Substitutions in a nanobody against an Ideonella sulfotransferase family protein

The nanobody covers a mixed surface on its target, a sulfotransferase family 2 domain-containing protein from Ideonella sp. A largely hydrophobic stretch of helix runs through the site, with loops and charged side chains around it. All structures and binding outcomes here are computed, not measured.

Target sequence: MAVYSDQHRYIFFANPQTASKAIALTLRKKLDGKALPDHEIKRNGKLVARMHHTTYSQILAAGLLSRGELERLFKFTCVRNPFDQLVSKYIKHCARLMDNPARYPWLEGAQATAPDNSFPQWLAYLSRTYEETDKLARGPLEFLAHADMVIRFEALQDGFDESLRHMGIKDRLSVTEFNVTQGRADSAEAVALPDAKPAKKKKNYTEFYDTACIAMVEKLYEPILKQFNYSFGH

Starting nanobody: QVQLQESGGGLVQAGGSLRLSCVASGRIDDYTIMVWFRQAPGKERKFVAAILFSKTNYAESVKGRFTISRDNAKNTVHLQMNSLKPEDTAVYYCHSRNLPKSGSYWGKGTQVTVSS

Folding the sequences together gives this model.
Amino acid sequence: MAVYSDQHRYIFFANPQTASKAIALTLRKKLDGKALPDHEIKRNGKLVARMHHTTYSQILAAGLLSRGELERLFKFTCVRNPFDQLVSKYIKHCARLMDNPARYPWLEGAQATAPDNSFPQWLAYLSRTYEETDKLARGPLEFLAHADMVIRFEALQDGFDESLRHMGIKDRLSVTEFNVTQGRADSAEAVALPDAKPAKKKKNYTEFYDTACIAMVEKLYEPILKQFNYSFGH
Amino acid sequence: QVQLQESGGGLVQAGGSLRLSCVASGRIDDYTIMVWFRQAPGKERKFVAAILFSKTNYAESVKGRFTISRDNAKNTVHLQMNSLKPEDTAVYYCHSRNLPKSGSYWGKGTQVTVSS
């Protein structure tokens, strides 16, 4: 979803795996935020707008807001170090496979026609898969292209405070904390939260990478790495 | 490199319980998928239960009777087997895969025999 407020004149685009859920929940609870859309929109069986992680282009295509309305809104989203974000996405993928064991090649004795389950093999498979590679690289760029401001995952509260200043909101609001106990295997909470089941420390995302994986992400995510001064390990 | 050693198998009467343990020689953590498989004589190896993070999954034939659990501090995974049936008779294998790395590891198996 995007989170929209006519009263406060903003729209927030929930970029996946960037802590955008915490921002979205805070906006909905405390700043008149409404889900836009609140359901998936199809036209002639074709997807026009997703209910989750709705983009600027999807808002327009579905006619949910006009271009003029969108241009007048304060538009913001989140960004995350792509090296870290991809590990979060991989962990979410693995957790979703736990919900559907028929998709586990090693559980069914199936041929190696399914994606490999290691992070290097998963990333290499996605890189070779044209459509999925487009989603990996183009998804984050789509969220960033129309934003007036971008909140860094690594400084979430500071970024949110700055967004409030841009909206002319004087209130001090704490970002709603993530909670892994929400059980969402498809969220960054599965990786990011320190109180996740029994690991006392979050595993550093750098442990998932070899040299080939690093080079692959540097090539695929070069625009985001450059624009936001992200690098491997920083 | 991880070596796995199963224990806790044996002979039990139908309706009884057993607790299998699998001890890893190396560190296991929440980023390690741990799986129990079983193989009856003359049959293919079949999935029993898996654990990754806090998520668990079970074969339909054991759901509600078996419980997988993990103790990362002891590098151990367990399979609590209750309400055992003769059809649960098999060699039970522990299997491990660390998500960041390629490669998987198998234990040597432990025999479970359920008599009627």

Residues are numbered sequentially along each chain, without an antibody numbering scheme. Initially, the binder's CDR2 lies along target Ile91, Cys94, Ala95 and Met98, CDR1 reaches target Lys203 and Phe208, and CDR3 meets target Tyr90, Asp116 and Phe119. Every substitution is in the binder, and each mutant is compared with its parent, the best design so far.

Lys101→Arg changes a CDR3 residue that only grazes target Ser118. The mutant is predicted to bind more weakly and is set aside. It has no reliable modelled placement, and so small an original contact does not explain the loss.

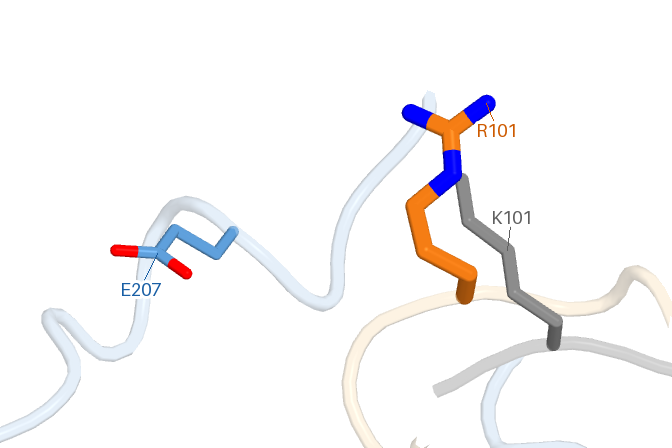
Lys101→Arg near target Glu207, with the old side chain in gray, the new one in orange and target residues in blue. Throughout, dashed lines are the polar contacts of just the one model drawn; the text goes by what most predictions agree on, which may be fewer bonds.

Arg97→Gln alters a CDR3 residue that forms a salt bridge with target Asp116. Binding is predicted to be tighter, and this mutant becomes the parent. Gln97 hydrogen-bonds to the same aspartate while the nanobody repositions, adding a salt bridge from binder Asp30 to target Lys200 and a hydrogen bond from binder Ser102 to target Asp116. The gain may come from this rearrangement more than from glutamine itself.

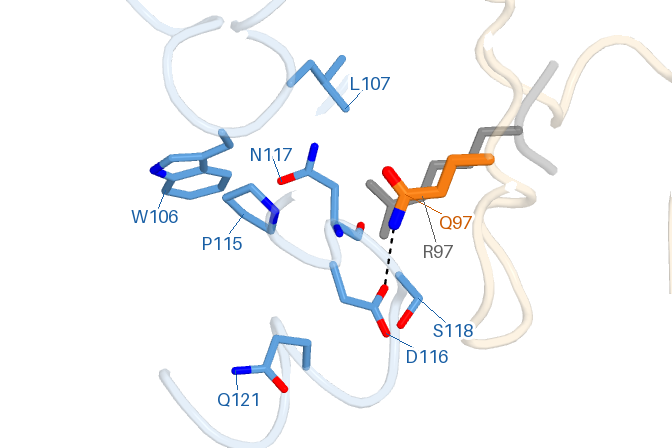
Arg97→Gln with target Pro115, Asp116, Asn117 and Ser118.

Tyr31→Ala/Ser54→Glu spans two loops. In CDR1, Tyr31 rests against target Ile91, Lys203 and Phe208 and hydrogen-bonds to the Lys203 backbone, while Ser54 in CDR2 has no lasting contact. The pair is predicted to bind far more weakly and is dropped. No dependable complex emerges. Removing the ring is a plausible cause, although the added negative charge could also contribute.

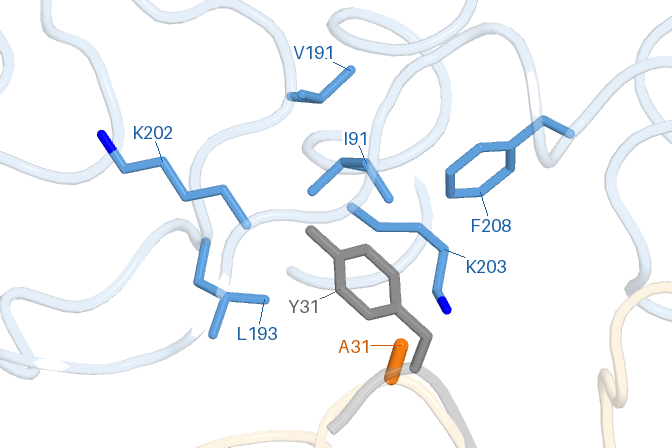
Tyr31→Ala, laid onto the parent's pose, with target Ile91, Lys203 and Phe208.

Leu52→Lys/Pro100→Ala replaces a CDR2 leucine lying against target Cys94 and Met98, and a CDR3 proline touching target Lys203 and Phe208. Predicted binding is much weaker, so the parent stays. The model cannot place this mutant with confidence. Lysine may suffer from bringing a charge to a nonpolar patch, but its effect cannot be separated from the loss of proline.

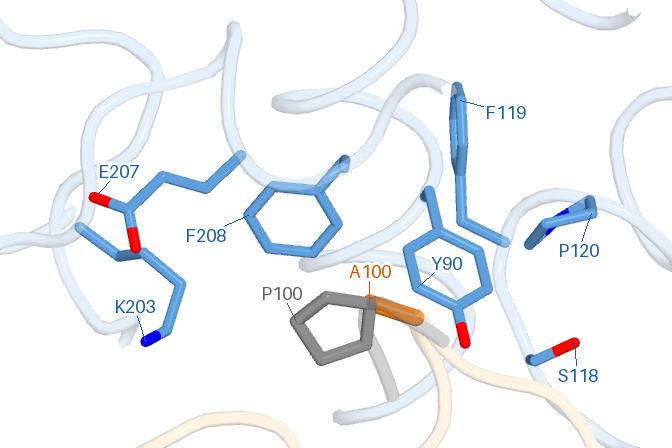
Pro100→Ala, laid onto the parent's pose, with target Lys203, Glu207 and Phe208.

Tyr31→Trp/Leu52→Ile exchanges the ring beside target Ile91, Lys203 and Phe208 and the leucine beside target Cys94 and Met98. This mutant is predicted to bind far more weakly and is discarded. Its position on the target is uncertain. Tryptophan is bulkier than tyrosine and isoleucine branches nearer the backbone than leucine, so shape may matter at one or both sites even when chemical character is kept.

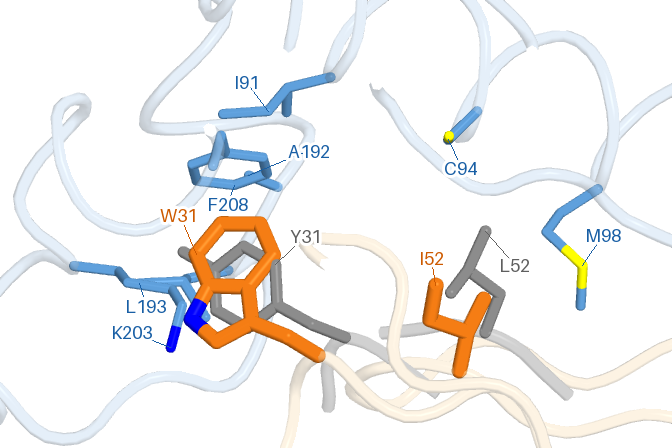
Tyr31→Trp/Leu52→Ile with target Ile91, Cys94, Met98 and Phe208.

Tyr31→Asp/Leu52→Met revisits the same two residues, with the same starting contacts. The result is weaker predicted binding, and the parent is retained. Asp31 touches target Ile91 and forms a salt bridge with target Lys203, while Met52 spreads across target Ile91, Cys94, Ala95 and Met98. The nanobody moves and gains some other contacts, but position 31 leaves target Phe208, binder Lys55 leaves target Ala95, and binder Leu99 loses its packing and backbone hydrogen bond with target Tyr90. The new contacts apparently do not repay these losses.

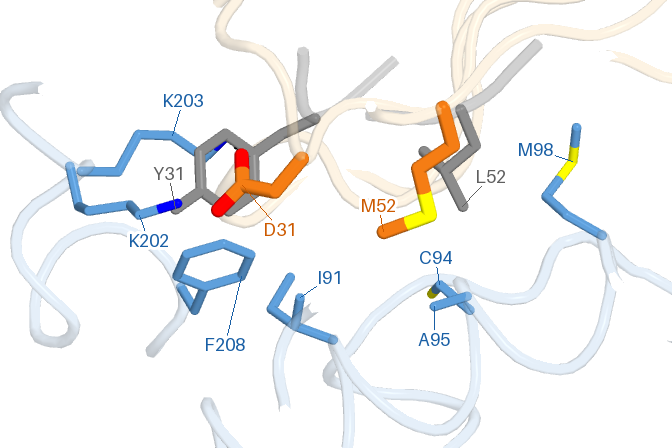
Tyr31→Asp/Leu52→Met with target Ile91, Met98, Lys203 and Phe208.

Pro100→Lys/Lys101→Arg changes CDR3 neighbors, the proline against target Lys203 and Phe208 and the lysine that brushes target Ser118. The mutant is predicted to bind more tightly and takes over as parent. Lys100 lies along target Glu207 and Phe208 and forms a salt bridge with the glutamate, whose backbone accepts a hydrogen bond from Arg101. Binder Asp30 loses its bridge to target Lys200. Lysine plausibly fits because it offers both a hydrocarbon stem for the ring and a charge for the acid. Arg101 alone was unfavorable in the starting design, so any benefit from it seems to depend on its surroundings.

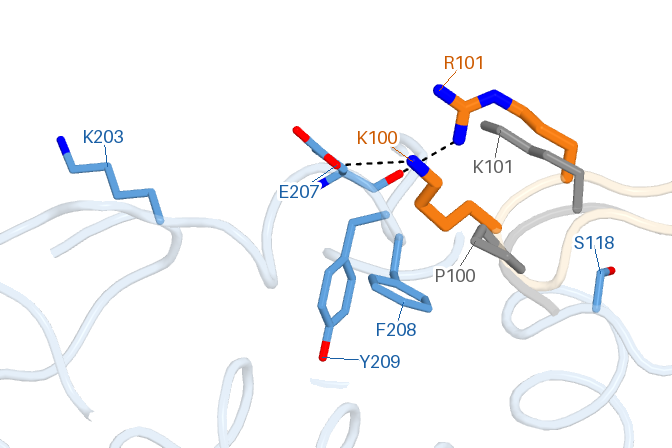
Pro100→Lys/Lys101→Arg with target Lys203, Glu207 and Phe208.

Asn57→Arg/Gly103→Lys involves a CDR2 asparagine that touches target Pro101 and hydrogen-bonds to the backbone of target Met98, and a CDR3 glycine just within reach of target Asp116. The prediction is for weaker binding, and neither substitution is kept. Arg57 contacts Met98 and Pro101 without the hydrogen bond, Lys103 finds no stable partner, and binder Leu99 loses its backbone bond to target Tyr90. The two missing bonds may account for the decline.

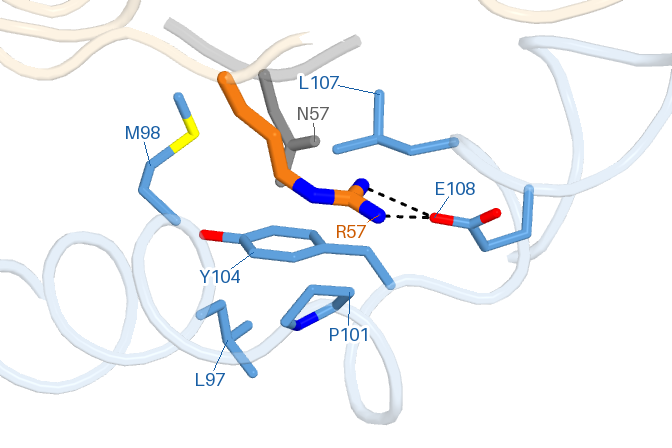
Asn57→Arg with target Met98 and Pro101.

Lys55→Met/Gln97→Leu changes the CDR2 lysine that lies across target Ala95 and Met98 and forms a salt bridge with target Asp99, along with the glutamine bonded to target Asp116. The mutant is predicted to bind much more weakly and goes no further. The model finds no convincing arrangement. Neither new side chain can hydrogen-bond to a carboxylate, which probably leaves both aspartates poorly partnered.

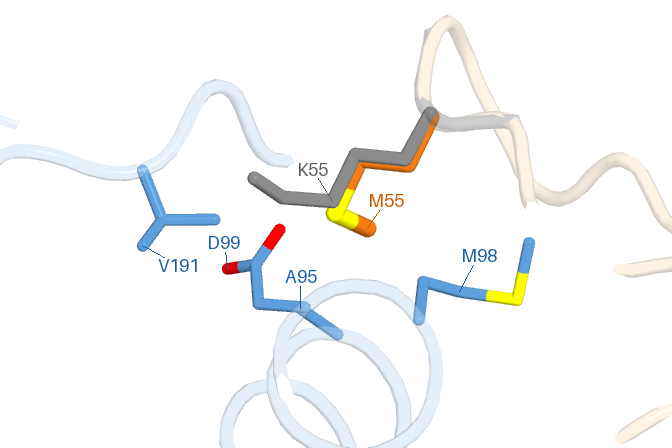
Lys55→Met, laid onto the parent's pose, with target Ala95, Met98 and Asp99.

Phe53→Leu replaces a CDR2 ring that sits on target Ile91 and Ala95. Predicted binding weakens, leaving the parent in place. Leu53 makes only marginal contact with Ile91, the nanobody shifts, and binder Gln97 loses its hydrogen bond to target Asp116. This single substitution suggests that leucine, although hydrophobic, is too small to cover this part of the helix.

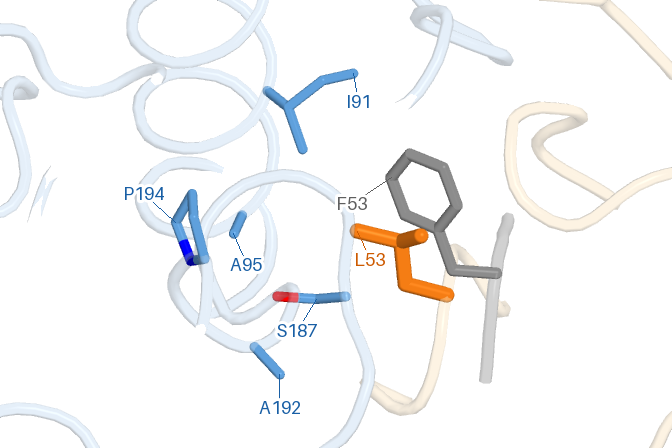
Phe53→Leu with target Ile91 and Ala95.

Gln97→Val/Gly103→Pro alters two CDR3 residues at target Asp116, one hydrogen-bonded to it and the other scarcely touching. The pair is predicted to bind far more weakly and is not carried forward. No trustworthy placement results. Valine cannot supply the hydrogen bond, and proline restricts a backbone that glycine leaves flexible, so either could be responsible.

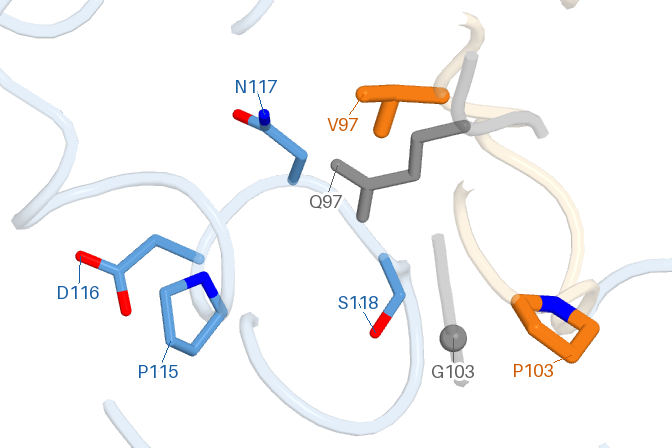
Gln97→Val/Gly103→Pro with target Pro115, Asp116 and Ser118.

Asp30→Glu/Tyr31→Lys falls in CDR1, where Asp30 now has no persistent contact and Tyr31 touches target Ile91 and Phe208. Much weaker binding is predicted, and the parent stands. The complex is too uncertain to show new contacts. Losing the ring beside two hydrophobic residues seems the likelier cause, though the substitutions are not tested apart.

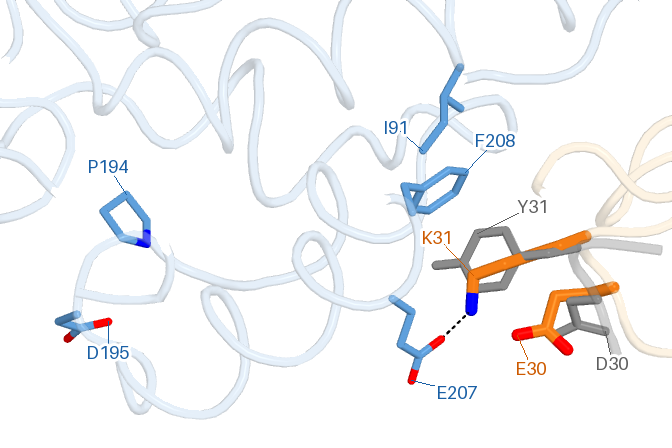
Asp30→Glu/Tyr31→Lys with target Ile91 and Phe208.

Tyr31→Arg/Arg101→Lys changes that same ring beside target Ile91 and Phe208, plus the arginine bonded to the backbone of target Glu207. This mutant is also predicted to bind far more weakly and is dropped. It has no well-defined docking position. Arginine may be a poor stand-in for tyrosine's packing, and the bond from position 101 may be lost too.

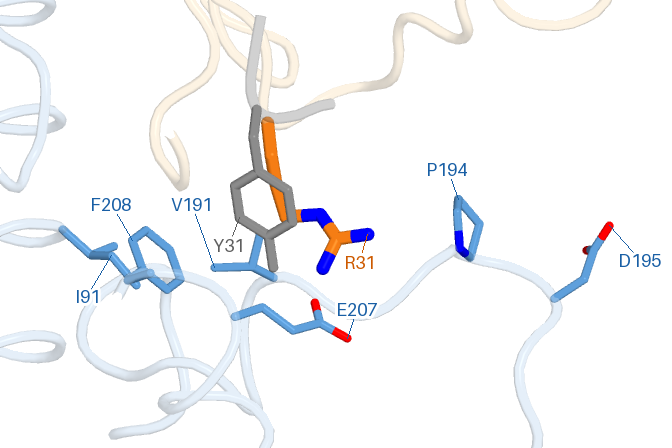
Tyr31→Arg with target Ile91, Glu207 and Phe208.

Gln97→Arg/Ser104→Gly changes the glutamine bonded to target Asp116 and a CDR3 serine with no regular contact. The mutant is predicted to bind more tightly and becomes the parent. As the nanobody resettles, Arg97 forms a salt bridge with Asp116 and a hydrogen bond to the backbone of target Pro115. Gly104 has no consistent partner. Arginine's return, after glutamine was favored earlier, suggests that the preference depends on the rest of CDR3, perhaps including flexibility from the glycine.

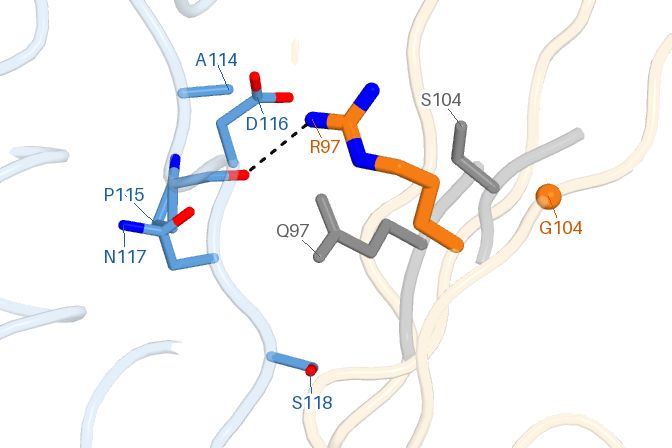
Gln97→Arg/Ser104→Gly with target Ala114, Pro115 and Asp116.

Phe53→Tyr/Asn57→Met changes the ring on target Ile91 and Ala95 and the asparagine, which now touches target Pro101 and Thr113 and hydrogen-bonds to the Thr113 backbone. Binding is predicted to be far weaker, so the parent is kept. The model settles on no clear complex. Tyrosine may bring a hydroxyl into a nonpolar contact, while methionine lacks asparagine's hydrogen-bonding amide, and their shares of the loss are unknown.

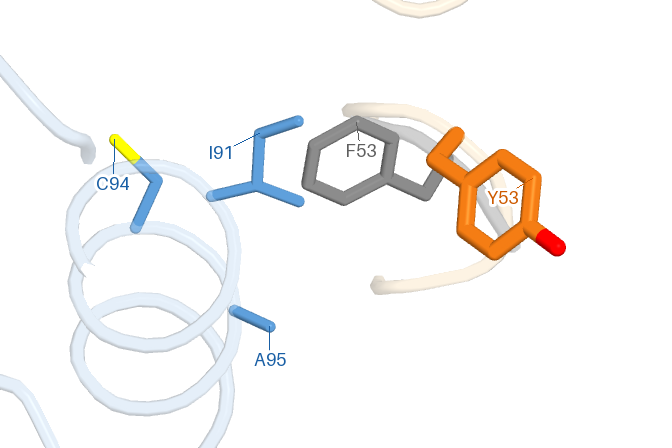
Phe53→Tyr, laid onto the parent's pose, with target Ile91, Cys94 and Ala95.

The best design overall carries Pro100→Lys/Lys101→Arg/Ser104→Gly, with position 97 back at its original arginine. It is predicted to bind far more tightly than the starting nanobody, and its modelled interface is moderately confident.

Final nanobody: QVQLQESGGGLVQAGGSLRLSCVASGRIDDYTIMVWFRQAPGKERKFVAAILFSKTNYAESVKGRFTISRDNAKNTVHLQMNSLKPEDTAVYYCHSRNLKRSGGYWGKGTQVTVSS

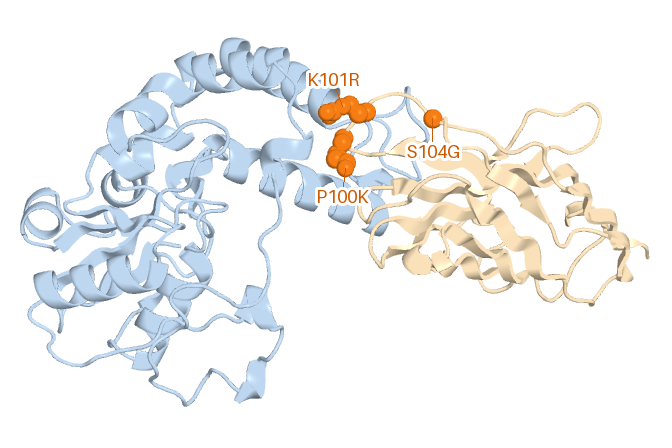
The whole final complex, with the target in pale blue, the binder in pale orange and side chains that differ from the start as orange spheres.

For this target, the predictions favor hydrophobic side chains of particular shapes at the center: binder Phe53 over target Ile91 and Ala95, Leu52 against target Met98 and Pro115, and Tyr31 against target Phe208. Binder Leu99, never varied, contacts target Tyr90 and Cys94 and uses its backbone to bond with target Tyr90 and Phe119. Around this center, they favor positive partners for the target's acids: Lys55 for Asp99, Arg97 for Asp116 (or glutamine, depending on the loop), and Lys100 for Glu207, accompanied by Arg101. Binder Asn57 supplies a hydrogen bond to the target backbone.

The predictions disfavor shrinking Phe53 and, with less certainty because these substitutions came in pairs, replacing Tyr31, Leu52 or Asn57, putting nonpolar residues at 55 or 97, or giving up Gly103.